The target is a PIN domain-containing protein from Archaea.

Target sequence: MRYLIDTYALIEWYEHGSEEYKPYLQEMQASGGYVTQLTLLELYYLVHSRFGMEKAEQVYEEVNDCFEAVGLDDELIKKTGEFKSYLLKSKKRMSYIDCVNYVAAKHLGVKLLTGDDDFKGMENVEFVK

Starting antibody Fv, numbered sequentially along each chain: VH: EVKLLESGPGLVAPSESLSITCTISGFSKKPKIHSWIRQPPGKGLEWLGVIYSRGRTLFNSLFKSRLSITRDNSKSQVFLEMDSLQTDDTAMYYCAKNEFLGVLGYWGQGTSVTVSS VL: EIVMTQSPKFMSTSIGDRVNITCKATQNVGQNLTWYQQKPGQSPQALIFLVTDRLTGVPARFTGSGSGTDFTLTINNVKSEDLADYFCLQSNDVQYTFGSGTKLEIK

Predicted starting complex, target first:
Amino acid sequence: MRYLIDTYALIEWYEHGSEEYKPYLQEMQASGGYVTQLTLLELYYLVHSRFGMEKAEQVYEEVNDCFEAVGLDDELIKKTGEFKSYLLKSKKRMSYIDCVNYVAAKHLGVKLLTGDDDFKGMENVEFVK
Amino acid sequence: EVKLLESGPGLVAPSESLSITCTISGFSKKPKIHSWIRQPPGKGLEWLGVIYSRGRTLFNSLFKSRLSITRDNSKSQVFLEMDSLQTDDTAMYYCAKNEFLGVLGYWGQGTSVTVSS
Amino acid sequence: EIVMTQSPKFMSTSIGDRVNITCKATQNVGQNLTWYQQKPGQSPQALIFLVTDRLTGVPARFTGSGSGTDFTLTINNVKSEDLADYFCLQSNDVQYTFGSGTKLEIK
Repeated sequence: MRYLIDTYALIEWYEHGSEEYKPYLQEMQASGGYVTQLTLLELYYLVHSRFGMEKAEQVYEEVNDCFEAVGLDDELIKKTGEFKSYLLKSKKRMSYIDCVNYVAAKHLGVKLLTGDDDFKGMENVEFVK
Repeated sequence: EVKLLESGPGLVAPSESLSITCTISGFSKKPKIHSWIRQPPGKGLEWLGVIYSRGRTLFNSLFKSRLSITRDNSKSQVFLEMDSLQTDDTAMYYCAKNEFLGVLGYWGQGTSVTVSS
Repeated sequence: EIVMTQSPKFMSTSIGDRVNITCKATQNVGQNLTWYQQKPGQSPQALIFLVTDRLTGVPARFTGSGSGTDFTLTINNVKSEDLADYFCLQSNDVQYTFGSGTKLEIK
């Protein structure tokens, strides 16, 4: 099964070696996975700010090589904007990056793999914590 | 499937330079991440350095002053250069492809380099 | 530089035995530890990454354990084809380092 992954999943693999996340990495070895360019931006910032440029470059190159990077096209932008507008009715606060990841996963026909509590109970989410 | 093939000089005189070519073949034309590793006869493995997809490099600090790693993406080739060879630089030299989490998932068959008068 | 030291350096065992090979790091490498097998005359091959995760095709008799600075590769029910050199590799630091190596022989 293929997933779209977010920064939470990447941190679990790189920093924590999480037992809960290992089965998903095994699955994606055979079928691959997706990562949005906004997740790549967030990851680069987090790694650079904590560990410096050399480590950020290494991690960026590895993730960009192993996963299919998903960019923002017109359809994804508009669908994400619509989704974020609907969140006003539920008073749920989600970042632009989280909204892009959620909408991108649905657009690609895959589940979002994350342990971010903002996604708990949401449709089309493989919630792992 | 990605395949890697090293090509080197075989025999090099002391104080001379080493040049090895790694030729990469497979279905993807997208540049990948590659490491160089060596293994002296009967001994362990030594990681020499890495070149990233866009040409940025990082070297093992023990060898940094003598190493250069470059690539020609139009030919799907990666190159290792090493200066000032001595007899203890005699080794099997491997290129490899880096995978997620720093796993060296694909290795070439290696090329033997002997440093001798 | 992070130094990775393996024990034993050399081991002779019998078919059916259980073998433990250890790898000790001079600094915490978290879970960023991969085990490699190198059969005679061959290039190394990855066996286990993230301390415990077997690569596709690796028999279940190979298991990995540990964390931080201390790691173990266990080979249960050793077979003749397990004759090889074994190496750990840390990839926590930007500069990778291999372990000193363990030569496994079969009696």

All structures and binding outcomes here come from computational prediction, not measurement.

Q: How do VL N32V and VL T52V affect recognition of the target?

A: Predicted recognition suffers badly. In CDR-L1, VL N32 hydrogen-bonds to the backbone of target Y14, while valine only grazes that residue. In CDR-L2, VL T52 trades its hydrogen bond to target K22 for simple packing. Valine's side chain cannot hydrogen-bond, so either loss could matter.

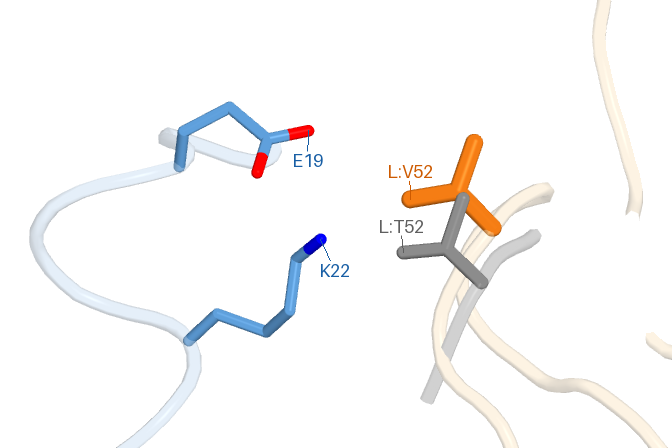
VL T52V beside target E19 and K22, with the old side chain gray, the new one orange and target residues blue. Here and below, any dashes link polar atoms that lie close in one sampled model; the text follows the consensus of the predictions, so the two can differ.

Q: How does the variant with VL N32F and VL Q95R stack up against the running best?

A: It comes out ahead on predicted binding, and both substitutions carry forward. VL F32 also gives up the hydrogen bond, but packs against target Y14, suggesting that a ring can compensate where valine is too short. In CDR-L3, VL Q95 has no lasting contact, whereas arginine forms a salt bridge with target E54. Either or both could supply the gain.

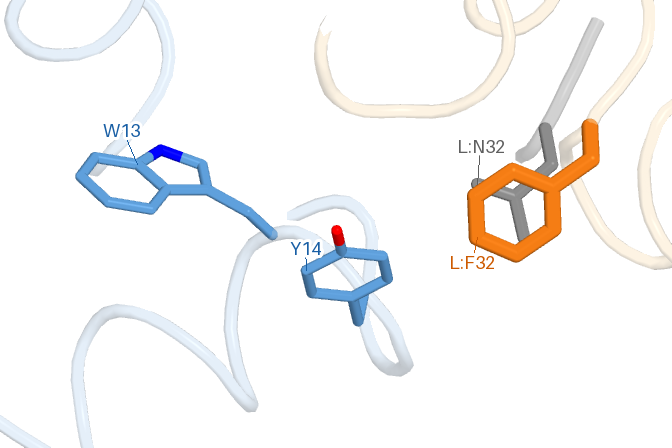
VL N32F with target W13 and Y14.

Q: What happens to affinity when VH L58F and VL F49M are introduced?

A: Predicted affinity rises, and this becomes the running best. In CDR-H2, VH L58 rests against target E54, and the broader phenylalanine covers target Q58 as well. At framework position VL 49, methionine only brushes target L25, which phenylalanine packs against. The added coverage at VH 58 is the more obvious explanation, though the pair is not separated.

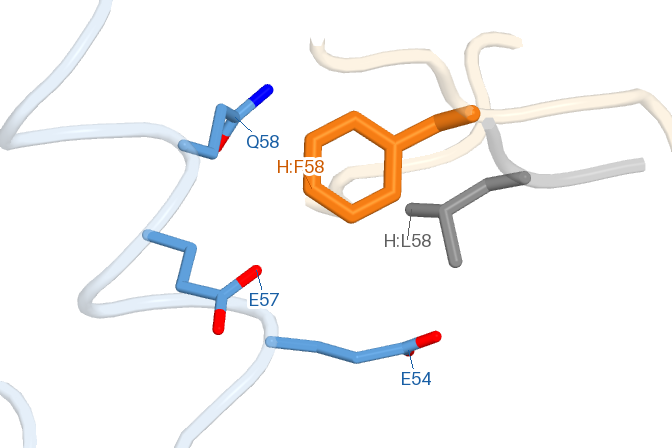
VH L58F with target E54, E57 and Q58.

Q: Can I order VH F100R with VL V94P without worrying about losing binding?

A: No, binding is predicted to drop sharply. From CDR-H3, VH F100 nestles among target W13, Y14, L25, M28, E62, C66 and F67, a largely hydrophobic patch. Arginine keeps only W13 of these and adds a hydrogen bond to target Q29, probably a poor exchange. In CDR-L3, VL V94 lies against target E54, K55 and Q58, while proline retains just E54.

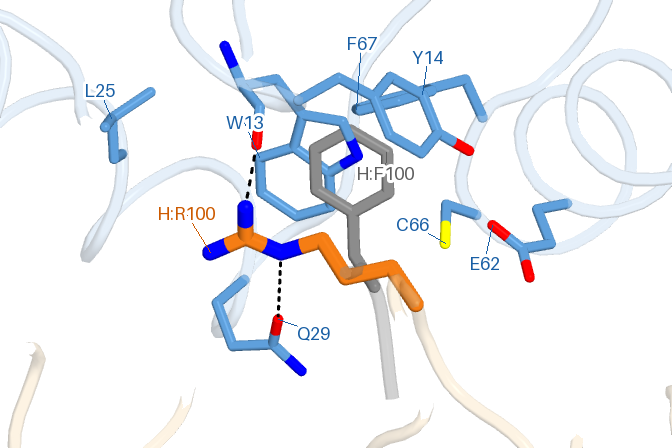
VH F100R amid target W13, Y14, L25, Q29, C66 and F67.

Q: Could you help me understand what VH F100R and VL D53L do to recognition?

A: Modelled recognition is much poorer. This time VH R100 lies against target L25, Q29 and C66, leaving the aromatic residues behind. In CDR-L2, VL D53 forms a salt bridge with target K22, which uncharged leucine cannot replace. Both hydrophobic packing and a charge pair are lost.

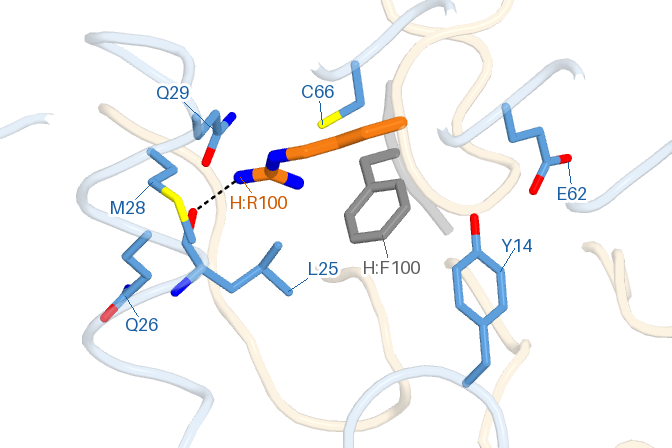
VH F100R with target Y14, L25, Q29 and C66.

Q: Where does the variant with VH F100Y and VH L101M stand against the running best?

A: Far behind on predicted binding. Tyrosine keeps target Y14, L25, C66 and F67 but loses W13, M28 and E62, perhaps because its hydroxyl fits the patch poorly. Next door, VH L101 packs against target Y14 and L25 and makes a backbone hydrogen bond to target E62. Methionine swaps all that for target W13, so tyrosine cannot be blamed alone.

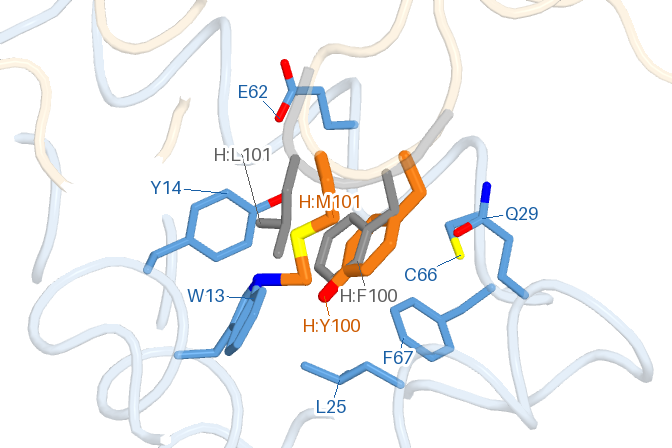
VH F100Y and VH L101M with target W13, Y14, L25, C66 and F67.

Q: What happens to affinity with VH F100E and VL Q31D?

A: Predicted affinity falls steeply. No reliable bound arrangement emerges, so the new contacts are unknown. VL Q31 in CDR-L1 only skims target G17, which makes VH E100 the likelier cause: it would put a negative charge in a hydrophobic patch bordered by target E62.

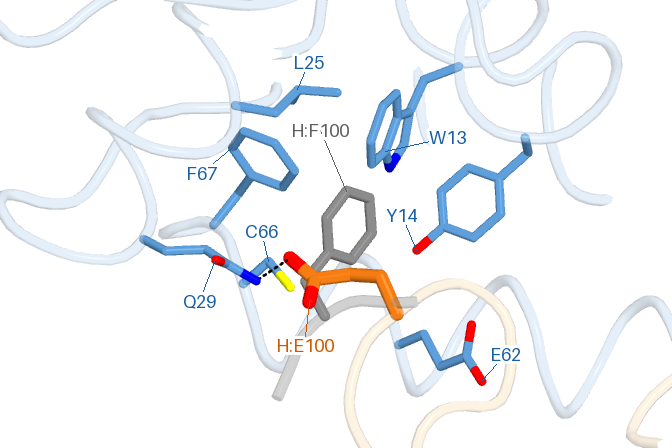
VH F100E with target W13, Y14, L25, E62 and F67.

Q: Can I order VH K30G with VL Y96S and expect to keep binding?

A: No, a large drop is predicted. In CDR-H1, VH K30 hydrogen-bonds to the backbone of target N64 and F67 and leans on target D65. Glycine has no side chain to do this. In CDR-L3, serine loses the faint contact of VL Y96 with target Q58. VH F100 also slips off target Y14 and M28, so the damage may spread to the hydrophobic patch.

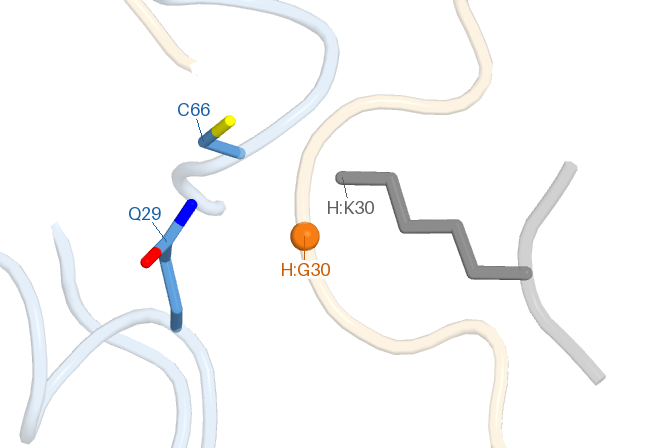
VH K30G near target Q29 and C66, with the old binder overlaid on the new pose.

Q: I wonder how VH F58V and VL V94L affect recognition?

A: Recognition suffers heavily in the prediction. Valine at VH 58 gives up the ring's packing on target E54 and Q58, consistent with this position needing reach. Leucine at VL 94 keeps those two residues but loses target K55, so extra bulk there brings no extra coverage.

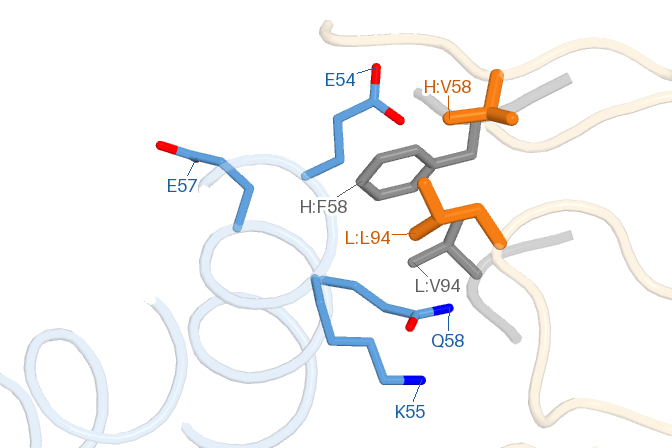
VL V94L and VH F58V with target E54, K55, E57 and Q58.

Q: How does the variant with VH I33S and VL D53T compare with the running best?

A: Roughly level on predicted binding, so the running best stays. In CDR-H1, VH I33 packs against target E62 and D65, while serine just grazes D65. VL T53 still rests on target K22, without the salt bridge. New hydrogen bonds from VH K32 to target D65 and from VH G102 to target E62 may offset these losses.

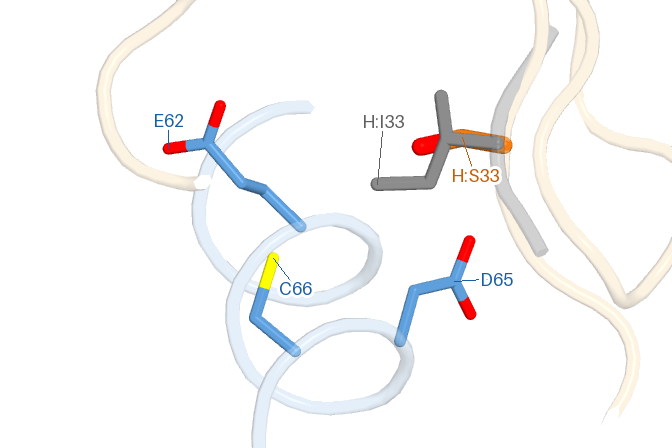
VH I33S with target E62, D65 and C66.

Q: What happens to affinity when VH R54S and VH F100R go in together?

A: Predicted affinity falls. In CDR-H2, the salt bridge from VH R54 to target E61 becomes a hydrogen bond from serine. VH R100 again holds target W13 and Q29 but abandons most of the patch. The binder also shifts on the target, and the contacts do not clearly explain why this drop is milder than in earlier VH F100R steps.

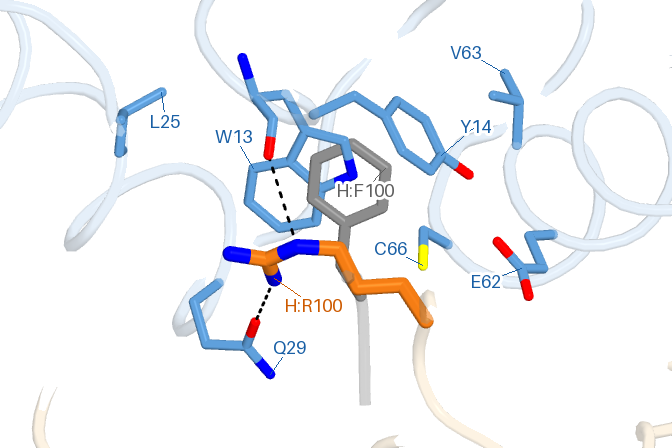
VH F100R with target W13, Y14, L25 and Q29.

Q: Is VH F100R with VL F32R safe to order without losing binding?

A: No, computed binding drops a long way. VH R100 touches only target W13 and Q29. VL R32 preserves the packing on target Y14 and gains a salt bridge with target E62, but sits near the positive charge of target K55. The new charge pair apparently cannot cover the combined costs.

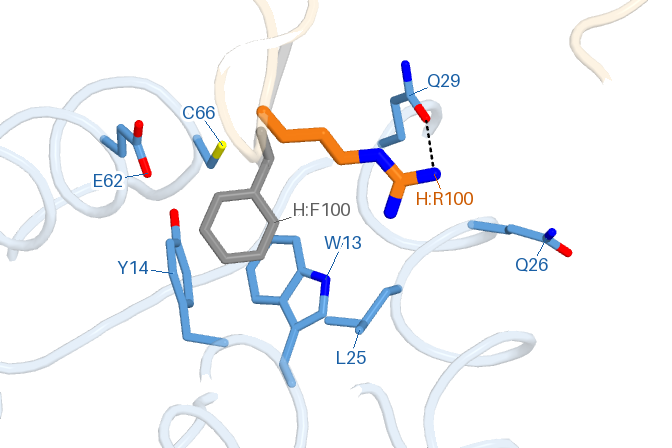
VH F100R with target W13, Y14, Q29 and E62.

Q: Could you explain the effect of VH I33D and VH S53K on recognition?

A: Predicted recognition suffers. Replacing the neutral VH I33 with aspartate puts a negative charge near target E61 and D65. Since serine is tolerated here in its pairing, repulsion seems a likelier problem than lost bulk. In CDR-H2, VH S53 hydrogen-bonds to target D65, while the longer lysine engages target N64 instead.

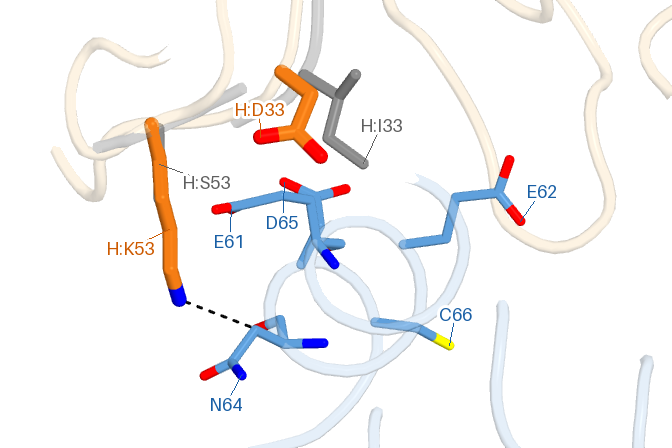
VH I33D and VH S53K with target E61, E62, N64 and D65.

Q: How does the variant with VH L101Y and VL N92W stack up against the running best?

A: Behind it on predicted binding. VH Y101 moves to target W13 and Q26, giving up leucine's contacts with target Y14, L25 and E62. In CDR-L3, VL W92 keeps asparagine's backbone hydrogen bond to target K55 and adds packing on target F51 and K55. That points toward VH 101 as the source of the loss.

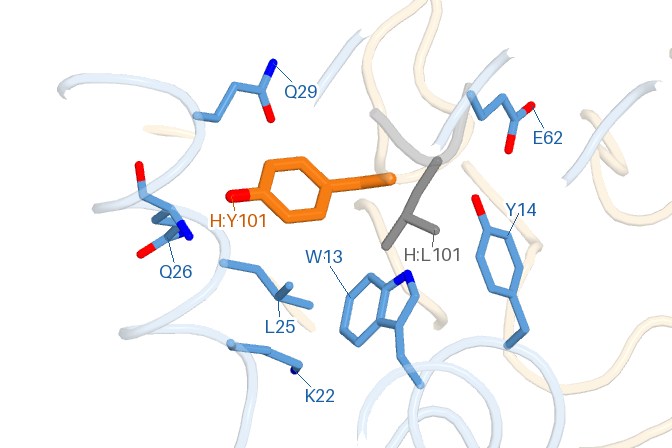
VH L101Y with target W13, Y14, L25, Q26 and E62.

Q: What happens to affinity when VH K30N and VH L101V are introduced?

A: Affinity is predicted to fall. The shorter VH N30 keeps none of lysine's contacts with target N64, D65 and F67. VH V101 settles against target W13 and Q29, away from Y14, L25 and E62. Like methionine and tyrosine, it does not reproduce leucine's fit.

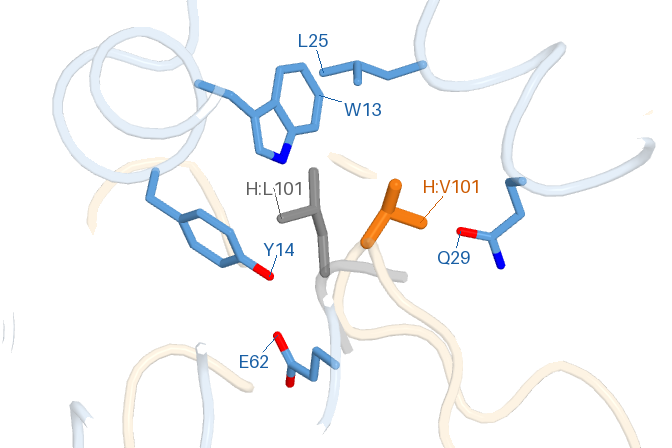
VH L101V with target W13, Y14, L25, Q29 and E62.

The best design overall comes from the third step and carries VL N32F, VL Q95R, VH L58F and VL F49M. Its predicted binding is far better than the starting design's, and its interface is modelled with confidence.

Final sequence: VH: EVKLLESGPGLVAPSESLSITCTISGFSKKPKIHSWIRQPPGKGLEWLGVIYSRGRTFFNSLFKSRLSITRDNSKSQVFLEMDSLQTDDTAMYYCAKNEFLGVLGYWGQGTSVTVSS VL: EIVMTQSPKFMSTSIGDRVNITCKATQNVGQFLTWYQQKPGQSPQALIMLVTDRLTGVPARFTGSGSGTDFTLTINNVKSEDLADYFCLQSNDVRYTFGSGTKLEIK

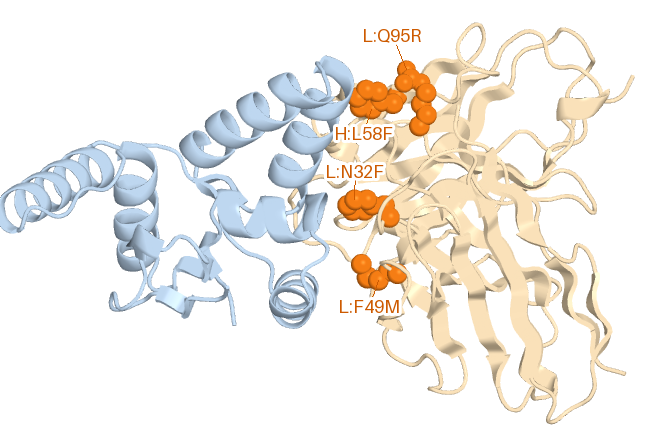
The final complex, with the target pale blue, the binder pale orange and side chains that differ from the start as orange spheres.

Every step pairs two substitutions, so preferences at single positions are inferences. The predictions favor a hydrophobic center, with VH F100 and VH L101 filling the patch around target W13, Y14, L25, C66 and F67. They also favor aromatic rings at VL 32, against target Y14, and at VH 58, across target E54 and Q58, with a compact valine at VL 94.

Around that center, the favored design meets target E54, E57 and E61 with VL R95, VH R56 and VH R54. It keeps a long lysine at VH 30 for the target backbone and a small serine at VH 53 for target D65. VH 33 and VL 53 look more forgiving, accepting serine and threonine together. The predictions argue against charge at VH 100, an acid at VH 33, replacing VH L101, and shortening VH K30 or VH F58.